# Edits to an antibody Fv at its interface with a Bacillota tetratricopeptide repeat protein

A loop proline, surrounded by aromatic side chains from both antibody chains, is the landmark of this site on a tetratricopeptide repeat protein from Bacillota. The loop and neighbouring helices also present several lysines and some nonpolar surface. All structures and outcomes below are computed predictions, not measurements, and real binding may differ.

Target sequence: MATLQSPINEKFESLVSESNEQFNNGNHEDSISLLEEAWNLIPDPKGIYCEESYHLVKDVIATCLIINDLKKAKLWADKIFLTGFDRIDSGDKEFISGKVAFELGDLETAKEFFSIANRKSEGRCFGSPKNIKYLKFFKS

Starting Fv: VH: QVQLVQSGAEVKKPGASVKVSCKAFGYSLTDDFIHWVRQAPGQGLEWVGWILPDIDERNYAQKFQGRVTMTRDTSISTAYMELSRLRSDDTAVYYCARQSADEEFLSIWGQGTMVTVSS VL: DIQMTQSPSSVSASVGDRVTIACRASESILFYFNWYQQRPGKAPQLLIYAANNLASGVPSRFSGSGSGTDFTLTINSLQPEDFATYYCQQTYDAPFTFGGGTKLEIK

Modelled complex:
């Protein structure tokens, strides 16, 4: 519902932009650190800054999964439920949490999250080919 | 060497159905995703959905949900897209395209099938 | 749905020119972004994948850049065979939407 105001908004956007540059250069740990700094700029409660909070956490988790930093992925998966987004009923947060649980080897938790995500999204959460291993697991 | 060959052009009346085939040569249809993308005359590309023949799973764009059905026959390396309750704005070239499970792009495209819906 | 906004819709240029085409996503898509080339009467062909990787057989005069929401395709030293329509596509979330296209016409 709220948007970041100057001067916080300019700093936030700068950090996100630099994070994207680092990501493209293969500097994934630097990319994550910049997003962590940007997260700290968002005022509490962070959920009212719907777009900034959700997309940032989603990007941190995705990058952690790329570099197999599962400890940090788990930490940030817990934060996703503090974020807001207009698609709250889509099951996106549960799907992301299920992926992290799967990669941690917690298959029971992964199945629970994927079941919720599948129900909320009516199957659409598995719509990306990059998620094929999760789809195969869920259907097994 | 790897190729997707589609069925020929179709002319249909409003309310009919059309089924377009996409036959794979030089690789196993069951290994990868087959996407369907359409292009109305003079317009851009529009994603319709995908089928994963390996486990017979599919995903459709919401716009086509309830009118499109994607199937496969792995014994003849062929994927199908059927679109029902046709209307004039379904007139388009329909493409099939392959995506490897390890990649995030459409590497091989069929030649396209023109479907004309005219009253 | 993630919207992909391409600009310009058309461009006219001479052989040897440098051309830049832009595409913007309505939300961050990281690097799940591709460029396709479509010559008249032909199926689209993959040009660039993962924002900046040239597909097999694509000449080095093509390059891609960007991440997140803002992406560009650059053609250095335009050749007659580059006359085509160019489409961006995101593959971050279904539906895997395309941009509206940029028609490149050679003077």
């Amino acid at each position: 519902m709220a948007t970041l105001q100057s001067p916080i908004n300019e700093k936030f956007e700068s950090l996100v932009s630099e994070s994207n540059e680092q990501f493209n250069n293969g500097n994934h740990e630097d990319s994550i650190s910049l997003l962590e700094e940007a997260w700290n700029l968002i005022p509490d409660p962070k959920g009212i800054y719907c777009e900034e909070s959700y997309h940032l956490v989603k990007d941190v988790i995705a990058t952690c999964l790329i570099i197999n930093d599962l400890k940090k992925a788990k930490l940030w998966a817990d934060k996703i439920f503090l974020t807001g987004f207009d698609r709250i009923d889509s099951g996106d947060k549960e799907f992301i949490s299920g992926k992290v649980a799967f990669e941690l080897g917690d298959l029971e938790t992964a199945k629970e999250f994927f079941s919720i995500a599948n129900r909320k999204s009516e199957g659409r959460c598995f719509g990306s080919p990059k998620n094929i291993k999760y789809l195969k697991f869920f259907k097994s | 060497q790897v190729q997707l060959v589609q069925s020929g052009a179709e002319v249909k009346k409003p309310g009919a159905s059309v089924k377009v085939s996409c036959k794979a040569f030089g690789y196993s249809l069951t290994d990868d995703f087959i996407h369907w993308v359409r292009q109305a005359p003079g317009q851009g590309l529009e994603w319709v959905g995908w089928i994963l023949p390996d486990i017979d799973e599919r995903n459709y764009a919401q716009k086509f949900q309830g009118r499109v059905t994607m199937t496969r026959d792995t014994s003849i390396s062929t994927a199908y897209m059927e679109l029902s309750r046709l209307r004039s704005d379904d007139t388009a070239v329909y493409y099939c395209a392959r995506q490897s499970a390890d990649e995030e792009f459409l590497s091989i495209w069929g030649q396209g099938t023109m479907v004309t819906v005219s009253s | 749905d993630i919207q992909m906004t391409q600009s310009p819709s058309s461009v006219s240029a001479s052989v040897g020119d440098r051309v830049t085409i832009a595409c913007r996503a309505s939300e961050s898509i990281l690097f799940y972004f591709n460029w396709y080339q479509q010559r008249p009467g032909k199926a689209p062909q993959l040009l660039i994948y993962a924002a900046n990787n040239l597909a097999s057989g694509v000449p080095s005069r093509f390059s891609g850049s960007g991440s997140g929401t803002d992406f560009t395709l650059t053609i250095n030293s335009l050749q007659p065979e580059d006359f085509a329509t160019y489409y961006c596509q995101q593959t971050y979330d279904a539906p895997f939407t395309f941009g509206g296209g940029t028609k490149l016409e050679i003077k």

Binder residues carry the prefix H: (heavy chain) or L: (light chain), and target residues have no prefix. Numbering runs sequentially along each chain and follows no antibody scheme.

In the starting model, Pro129 lies against H:Phe33, H:Trp50, H:Gln99 and L:Phe96. CDR-H2 reaches the helical residues Ile132, Leu135, Lys136 and Lys139, while CDR-L1 covers Phe23, His55, Asp59 and Ile66. Each mutant is built from and compared with the template, meaning the best design up to that point.

(1) The edit L:Tyr92Asp lies in CDR-L3, where the tyrosine rests against Lys58 and its backbone hydrogen-bonds to Lys130. Provided this edit is present, the binder's hold on the target is predicted to tighten, and the mutant becomes the template. L:Asp92 keeps the backbone bond and forms salt bridges with both Lys58 and Lys130. A carboxylate between these lysines appears to outweigh the loss of the L:Asp93 salt bridge to Lys58 and of the L:Ser67 hydrogen bond to the Asn20 backbone.

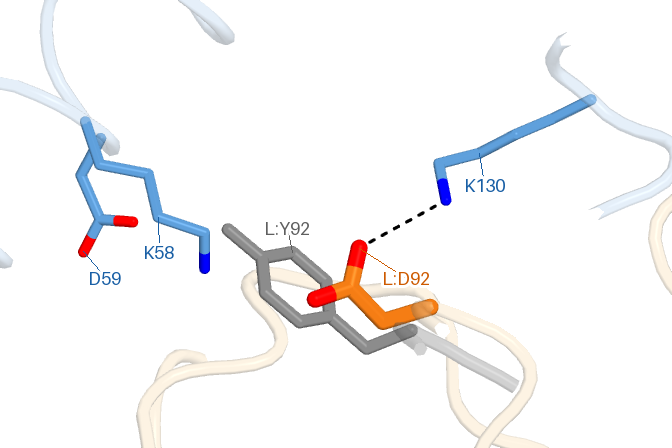
L:Tyr92Asp beside Lys58, Asp59 and Lys130, with the old side chain in gray, the new one in orange and target residues in blue. Dashes in these pictures mark polar contacts in a single prediction; only those that persist from model to model count as bonds in the text.

(2) H:Phe33Tyr adds a hydroxyl to the CDR-H1 ring that contacts Pro129 and Ile132. Owing to this edit, the modelled complex weakens, so the template is kept. The tyrosine touches the same residues, but H:Trp50 loses contact with Pro129, while H:Ile55 gains contact with Leu135. The hydroxyl may disturb packing around the proline in this template, although these small shifts do not establish a cause.

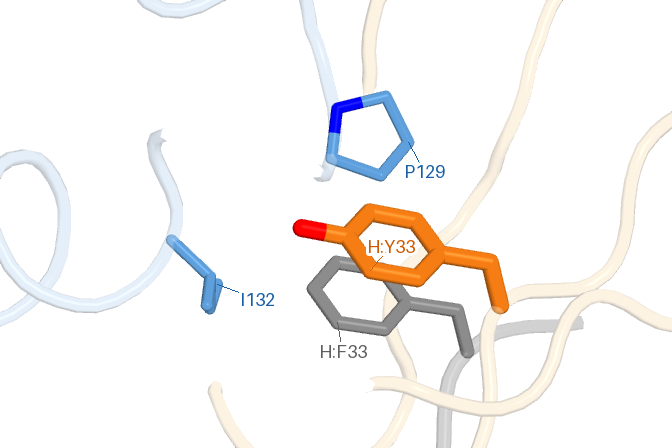
H:Phe33Tyr with Pro129 and Ile132 of the target.

(3) H:Phe33Ala replaces the same ring, again lying on Pro129 and Ile132, with a methyl group. The binder carrying this edit is expected to underperform the template in binding the target and is set aside. The alanine makes no lasting target contact, and L:Ser67 parts from Asn20. H:His35 now touches Pro129, but probably cannot replace the nonpolar cover that the phenyl ring gives both proline and isoleucine.

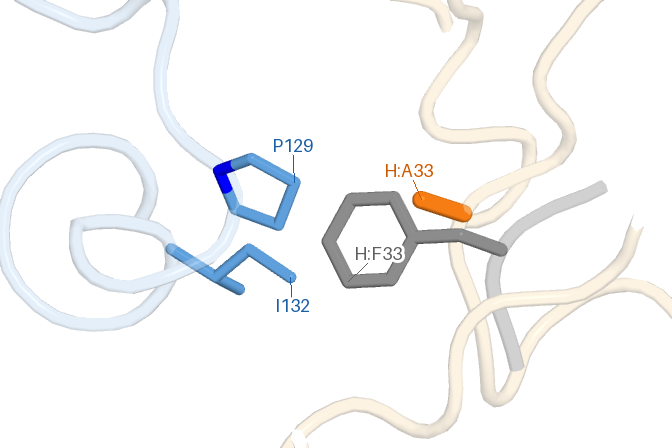
H:Phe33Ala with Pro129 and Ile132 of the target.

(4) L:Asp93Glu lengthens a CDR-L3 side chain that only grazes Lys130 in the template. With this edit present, the predicted hold stays about the same, and the template is unchanged. The glutamate reaches Arg87 to form a salt bridge, but also approaches the target's own Asp92. The new attraction and the like-charge repulsion may roughly cancel.

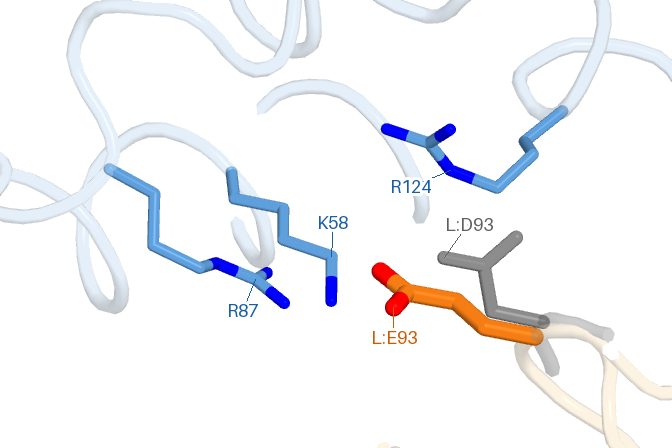
L:Asp93Glu with Lys58, Arg87 and Arg124 of the target.

(5) H:Ile55Ala trims a CDR-H2 side chain that leans on Lys136. After this edit, the computed complex is about as stable as before, and the template keeps its isoleucine. The alanine has no persistent partner on the target, and both the H:Asp54 salt bridge to Lys136 and the L:Asn52 hydrogen bond to Asn24 disappear. These losses do not explain an even result, unless the contacts contribute little in this template.

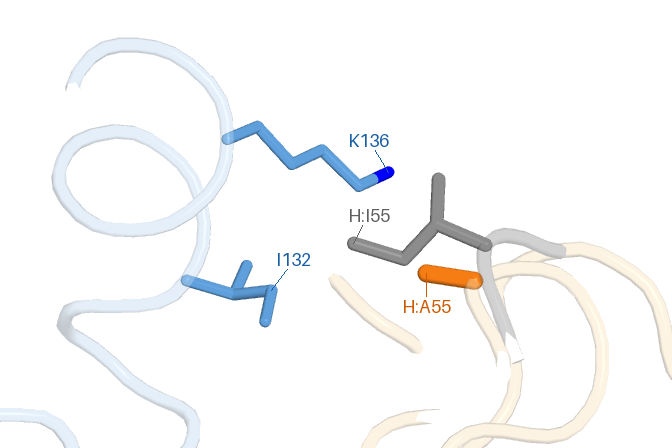
H:Ile55Ala with Ile132 and Lys136 of the target.

(6) L:Asp93Lys reverses the charge of the residue that brushes Lys130. The binder carrying this edit matches the template in predicted binding and is not carried forward. The lysine forms a salt bridge with Asp92 of the target. Since aspartate, glutamate and lysine fare alike, this position probably sits at the rim of the interface, where an ion pair exposed to water adds little.

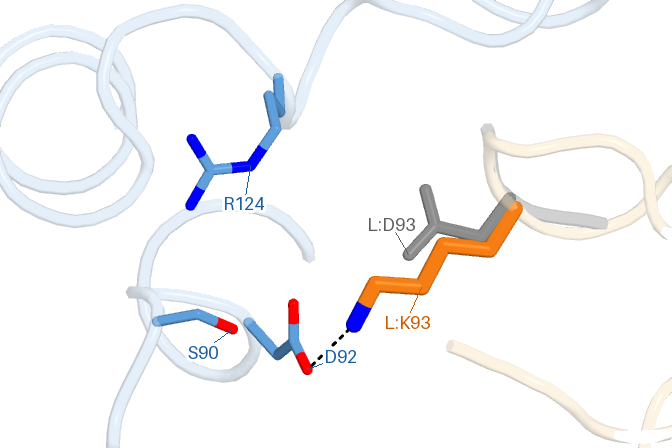
L:Asp93Lys with Ser90, Asp92 and Arg124 of the target.

(7) L:Asp92Asn puts a neutral amide in place of the carboxylate that bridges Lys58 and Lys130. With this edit in place, the binder's hold is expected to loosen, so the aspartate stays. The backbone hydrogen bond to Lys130 survives, but both salt bridges go. Elsewhere, L:Glu27 pairs with Lys58, and L:Ser67 trades packing against Asn20 for a hydrogen bond to its backbone. Because asparagine is nearly the same size as aspartate, the comparison points to negative charge as the useful property here.

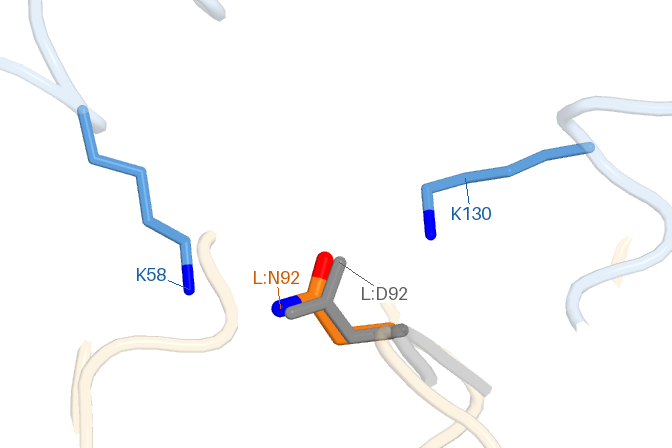
L:Asp92Asn with Lys58 and Lys130 of the target.

(8) L:Phe31Pro alters CDR-L1, where the phenyl ring lies across Phe23 and Ile66. Owing to this edit, the complex is predicted to weaken, and the template stands. The proline touches Phe23 and Asn24 but not Ile66. Hydrogen bonds from L:Ser28 to Asp59 and from L:Asn52 to Asn24 are lost, although L:Asp93 regains its salt bridge with Lys58. The smaller ring probably covers the nonpolar patch less well, and its constrained backbone may also reshape the loop.

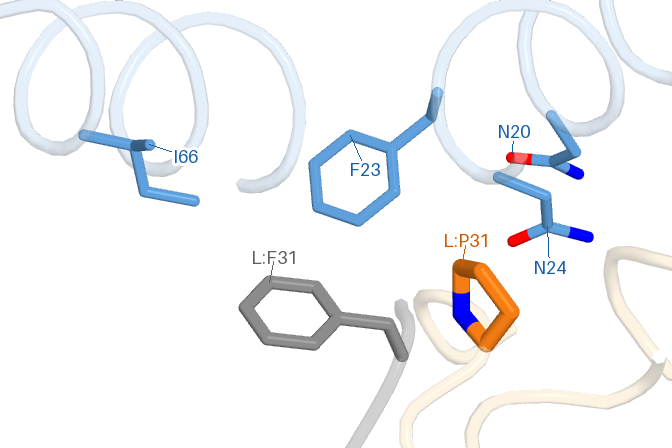
L:Phe31Pro with Asn20, Phe23, Asn24 and Ile66 of the target.

(9) H:Glu104Trp places a large aromatic group in CDR-H3, where the glutamate lies alongside Lys130. This mutant falls short of the template in modelled binding and is dropped. The tryptophan still contacts Lys130 but finds no new partner, and H:Trp50 loses touch with Pro129. L:Ser67 again switches from packing against Asn20 to bonding with its backbone. The indole may be too bulky to settle beside the target loop, and the loss of charge near a lysine could also contribute.

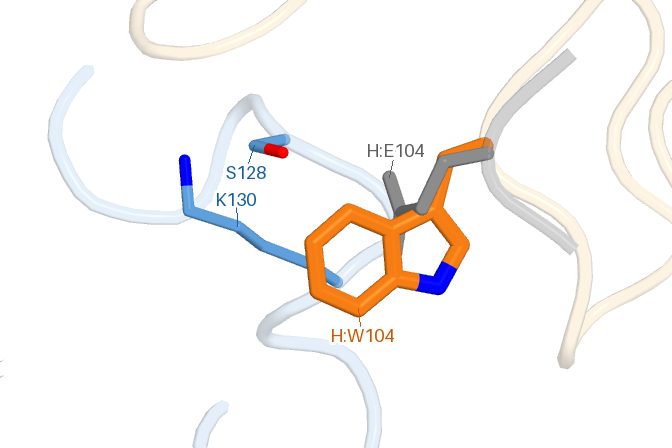
H:Glu104Trp with Ser128 and Lys130 of the target.

(10) H:Ala101Glu/H:Glu104Leu changes two CDR-H3 residues, an alanine with no stable target contact and the glutamate beside Lys130. Provided both edits are present, the predicted hold tightens, and this mutant becomes the template. H:Glu101 forms a salt bridge with Lys136, while H:Leu104 contacts Pro129 as well as Lys130. The added ion pair and the fit of a medium-sized aliphatic group against the proline ring are both plausible reasons. Neither edit is tested alone, so the credit cannot be divided.

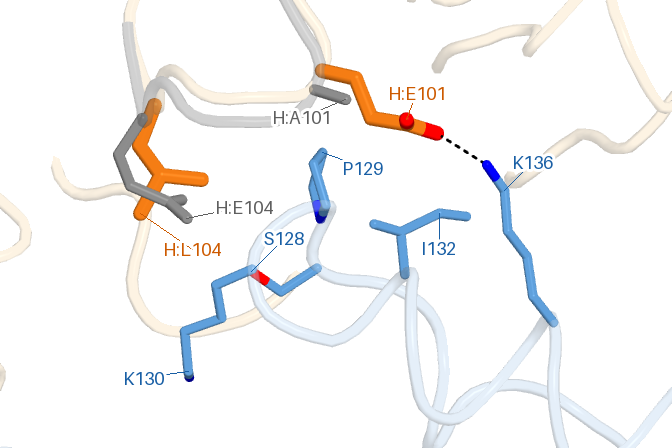
H:Ala101Glu/H:Glu104Leu with Ser128, Pro129, Lys130, Ile132 and Lys136 of the target.

(11) L:Phe96Leu replaces the CDR-L3 ring that sits against Ser128 and Pro129. Owing to this edit, the computed complex strengthens, and the leucine joins the template. It touches the same residues as the phenylalanine, and H:Glu57 gains a packing contact with Lys139. A smaller, branched side chain may let the target loop seat more comfortably, but the contacts alone do not clearly explain the gain.

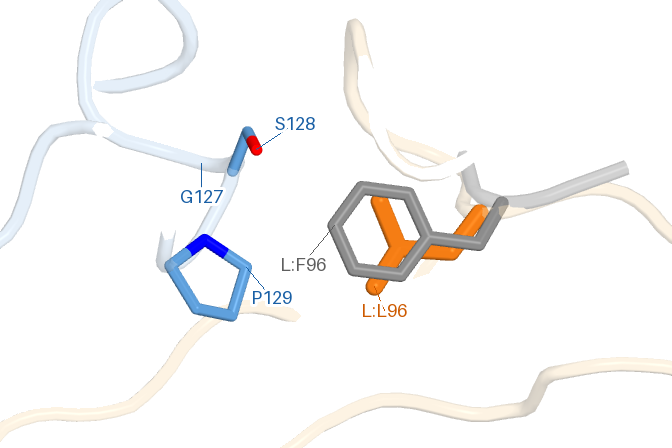
L:Phe96Leu with Gly127, Ser128 and Pro129 of the target.

(12) H:Asp54Glu extends the CDR-H2 carboxylate that pairs with Lys136. The binder carrying this edit is expected to bind about as well as the template, which is retained. The glutamate makes the same salt bridge, suggesting that the flexible lysine accommodates either length of acid.

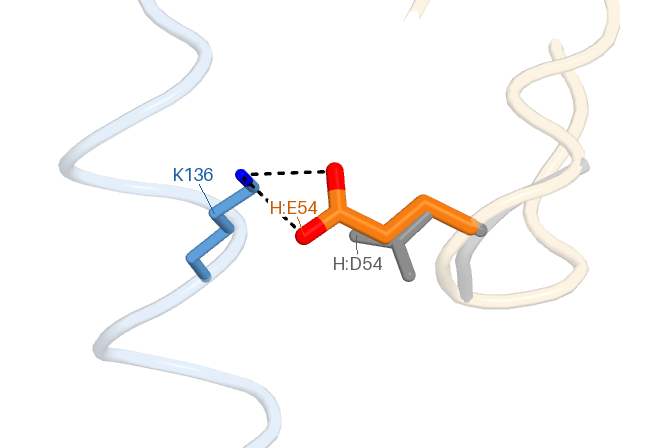
H:Asp54Glu with Lys136 of the target.

(13) H:Phe33Tyr is now made in the template with edited CDR-H3 and L:Leu96, where the phenylalanine still meets Pro129 and Ile132. With the edit present, the modelled hold is about the same, and phenylalanine is kept. As in mutant 2, the tyrosine preserves both contacts while H:Trp50 separates from Pro129, so that separation alone cannot account for the earlier decline. The cost of the hydroxyl seems to depend on its surroundings, and it brings no gain in either setting.

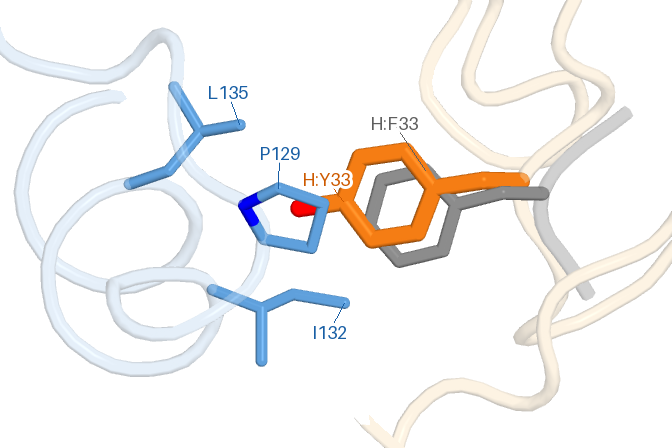
H:Phe33Tyr with Pro129, Ile132 and Leu135 of the target.

(14) L:Leu30Lys introduces a charge in CDR-L1, where the leucine touches Phe23 and Asp59. Following this edit, the predicted complex remains about as strong as before, and the template is unchanged. The lysine stays against Phe23, forms a salt bridge with Asp59 and hydrogen-bonds to Thr63. In addition, H:Gln62 meets Arg124 and L:Glu27 pairs with Lys58, whereas H:Trp50 leaves Pro129 and the L:Gly66 backbone loses its hydrogen bond to Asn24. These losses, with the cost of stripping water from a charged group, may offset the gains.

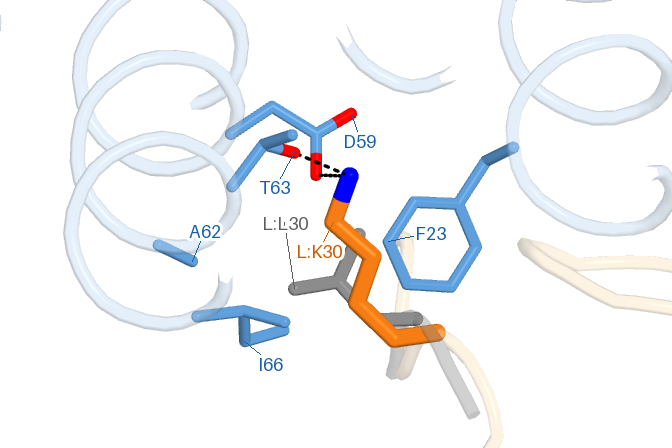
L:Leu30Lys with Phe23, Asp59, Ala62, Thr63 and Ile66 of the target.

The best design overall is mutant 11, which carries H:Ala101Glu/H:Glu104Leu/L:Tyr92Asp/L:Phe96Leu. It is predicted to bind far better than the starting Fv, and its interface is modelled with confidence.

Final Fv: VH: QVQLVQSGAEVKKPGASVKVSCKAFGYSLTDDFIHWVRQAPGQGLEWVGWILPDIDERNYAQKFQGRVTMTRDTSISTAYMELSRLRSDDTAVYYCARQSEDELFLSIWGQGTMVTVSS VL: DIQMTQSPSSVSASVGDRVTIACRASESILFYFNWYQQRPGKAPQLLIYAANNLASGVPSRFSGSGSGTDFTLTINSLQPEDFATYYCQQTDDAPLTFGGGTKLEIK

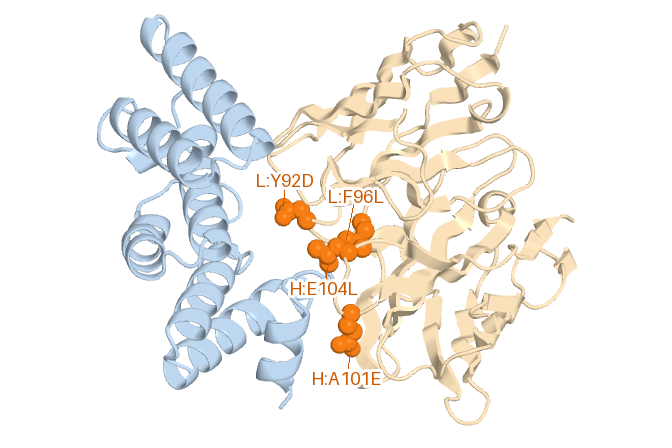
The whole final complex, with the target in pale blue, the binder in pale orange and the side chains that differ from the start as orange spheres.

The predictions favor a binder that surrounds the Pro129 loop with nonpolar side chains of suitable size and offers carboxylates to nearby lysines. The clearest preference is for an acid at L:92, between Lys58 and Lys130, where aspartate surpasses both tyrosine and asparagine. Around the proline, the models favor an aromatic ring at H:33 and leucine over phenylalanine at L:96, with H:Glu101 and H:Leu104 supported as a pair. L:Phe31 is preferred to proline over Phe23 and Ile66. H:Trp50 at Gly127 and H:Glu57 at Lys139 also belong to the final interface, but are untested.

The changes to avoid, by these predictions, are neutralizing L:Asp92, removing the ring at H:33, and placing proline at L:31 or tryptophan at H:104. The edits tried at L:30, L:93, H:54 and H:55 make little difference to expected binding, even when they add a salt bridge, so the value of a charge appears to depend on where it sits and what it displaces.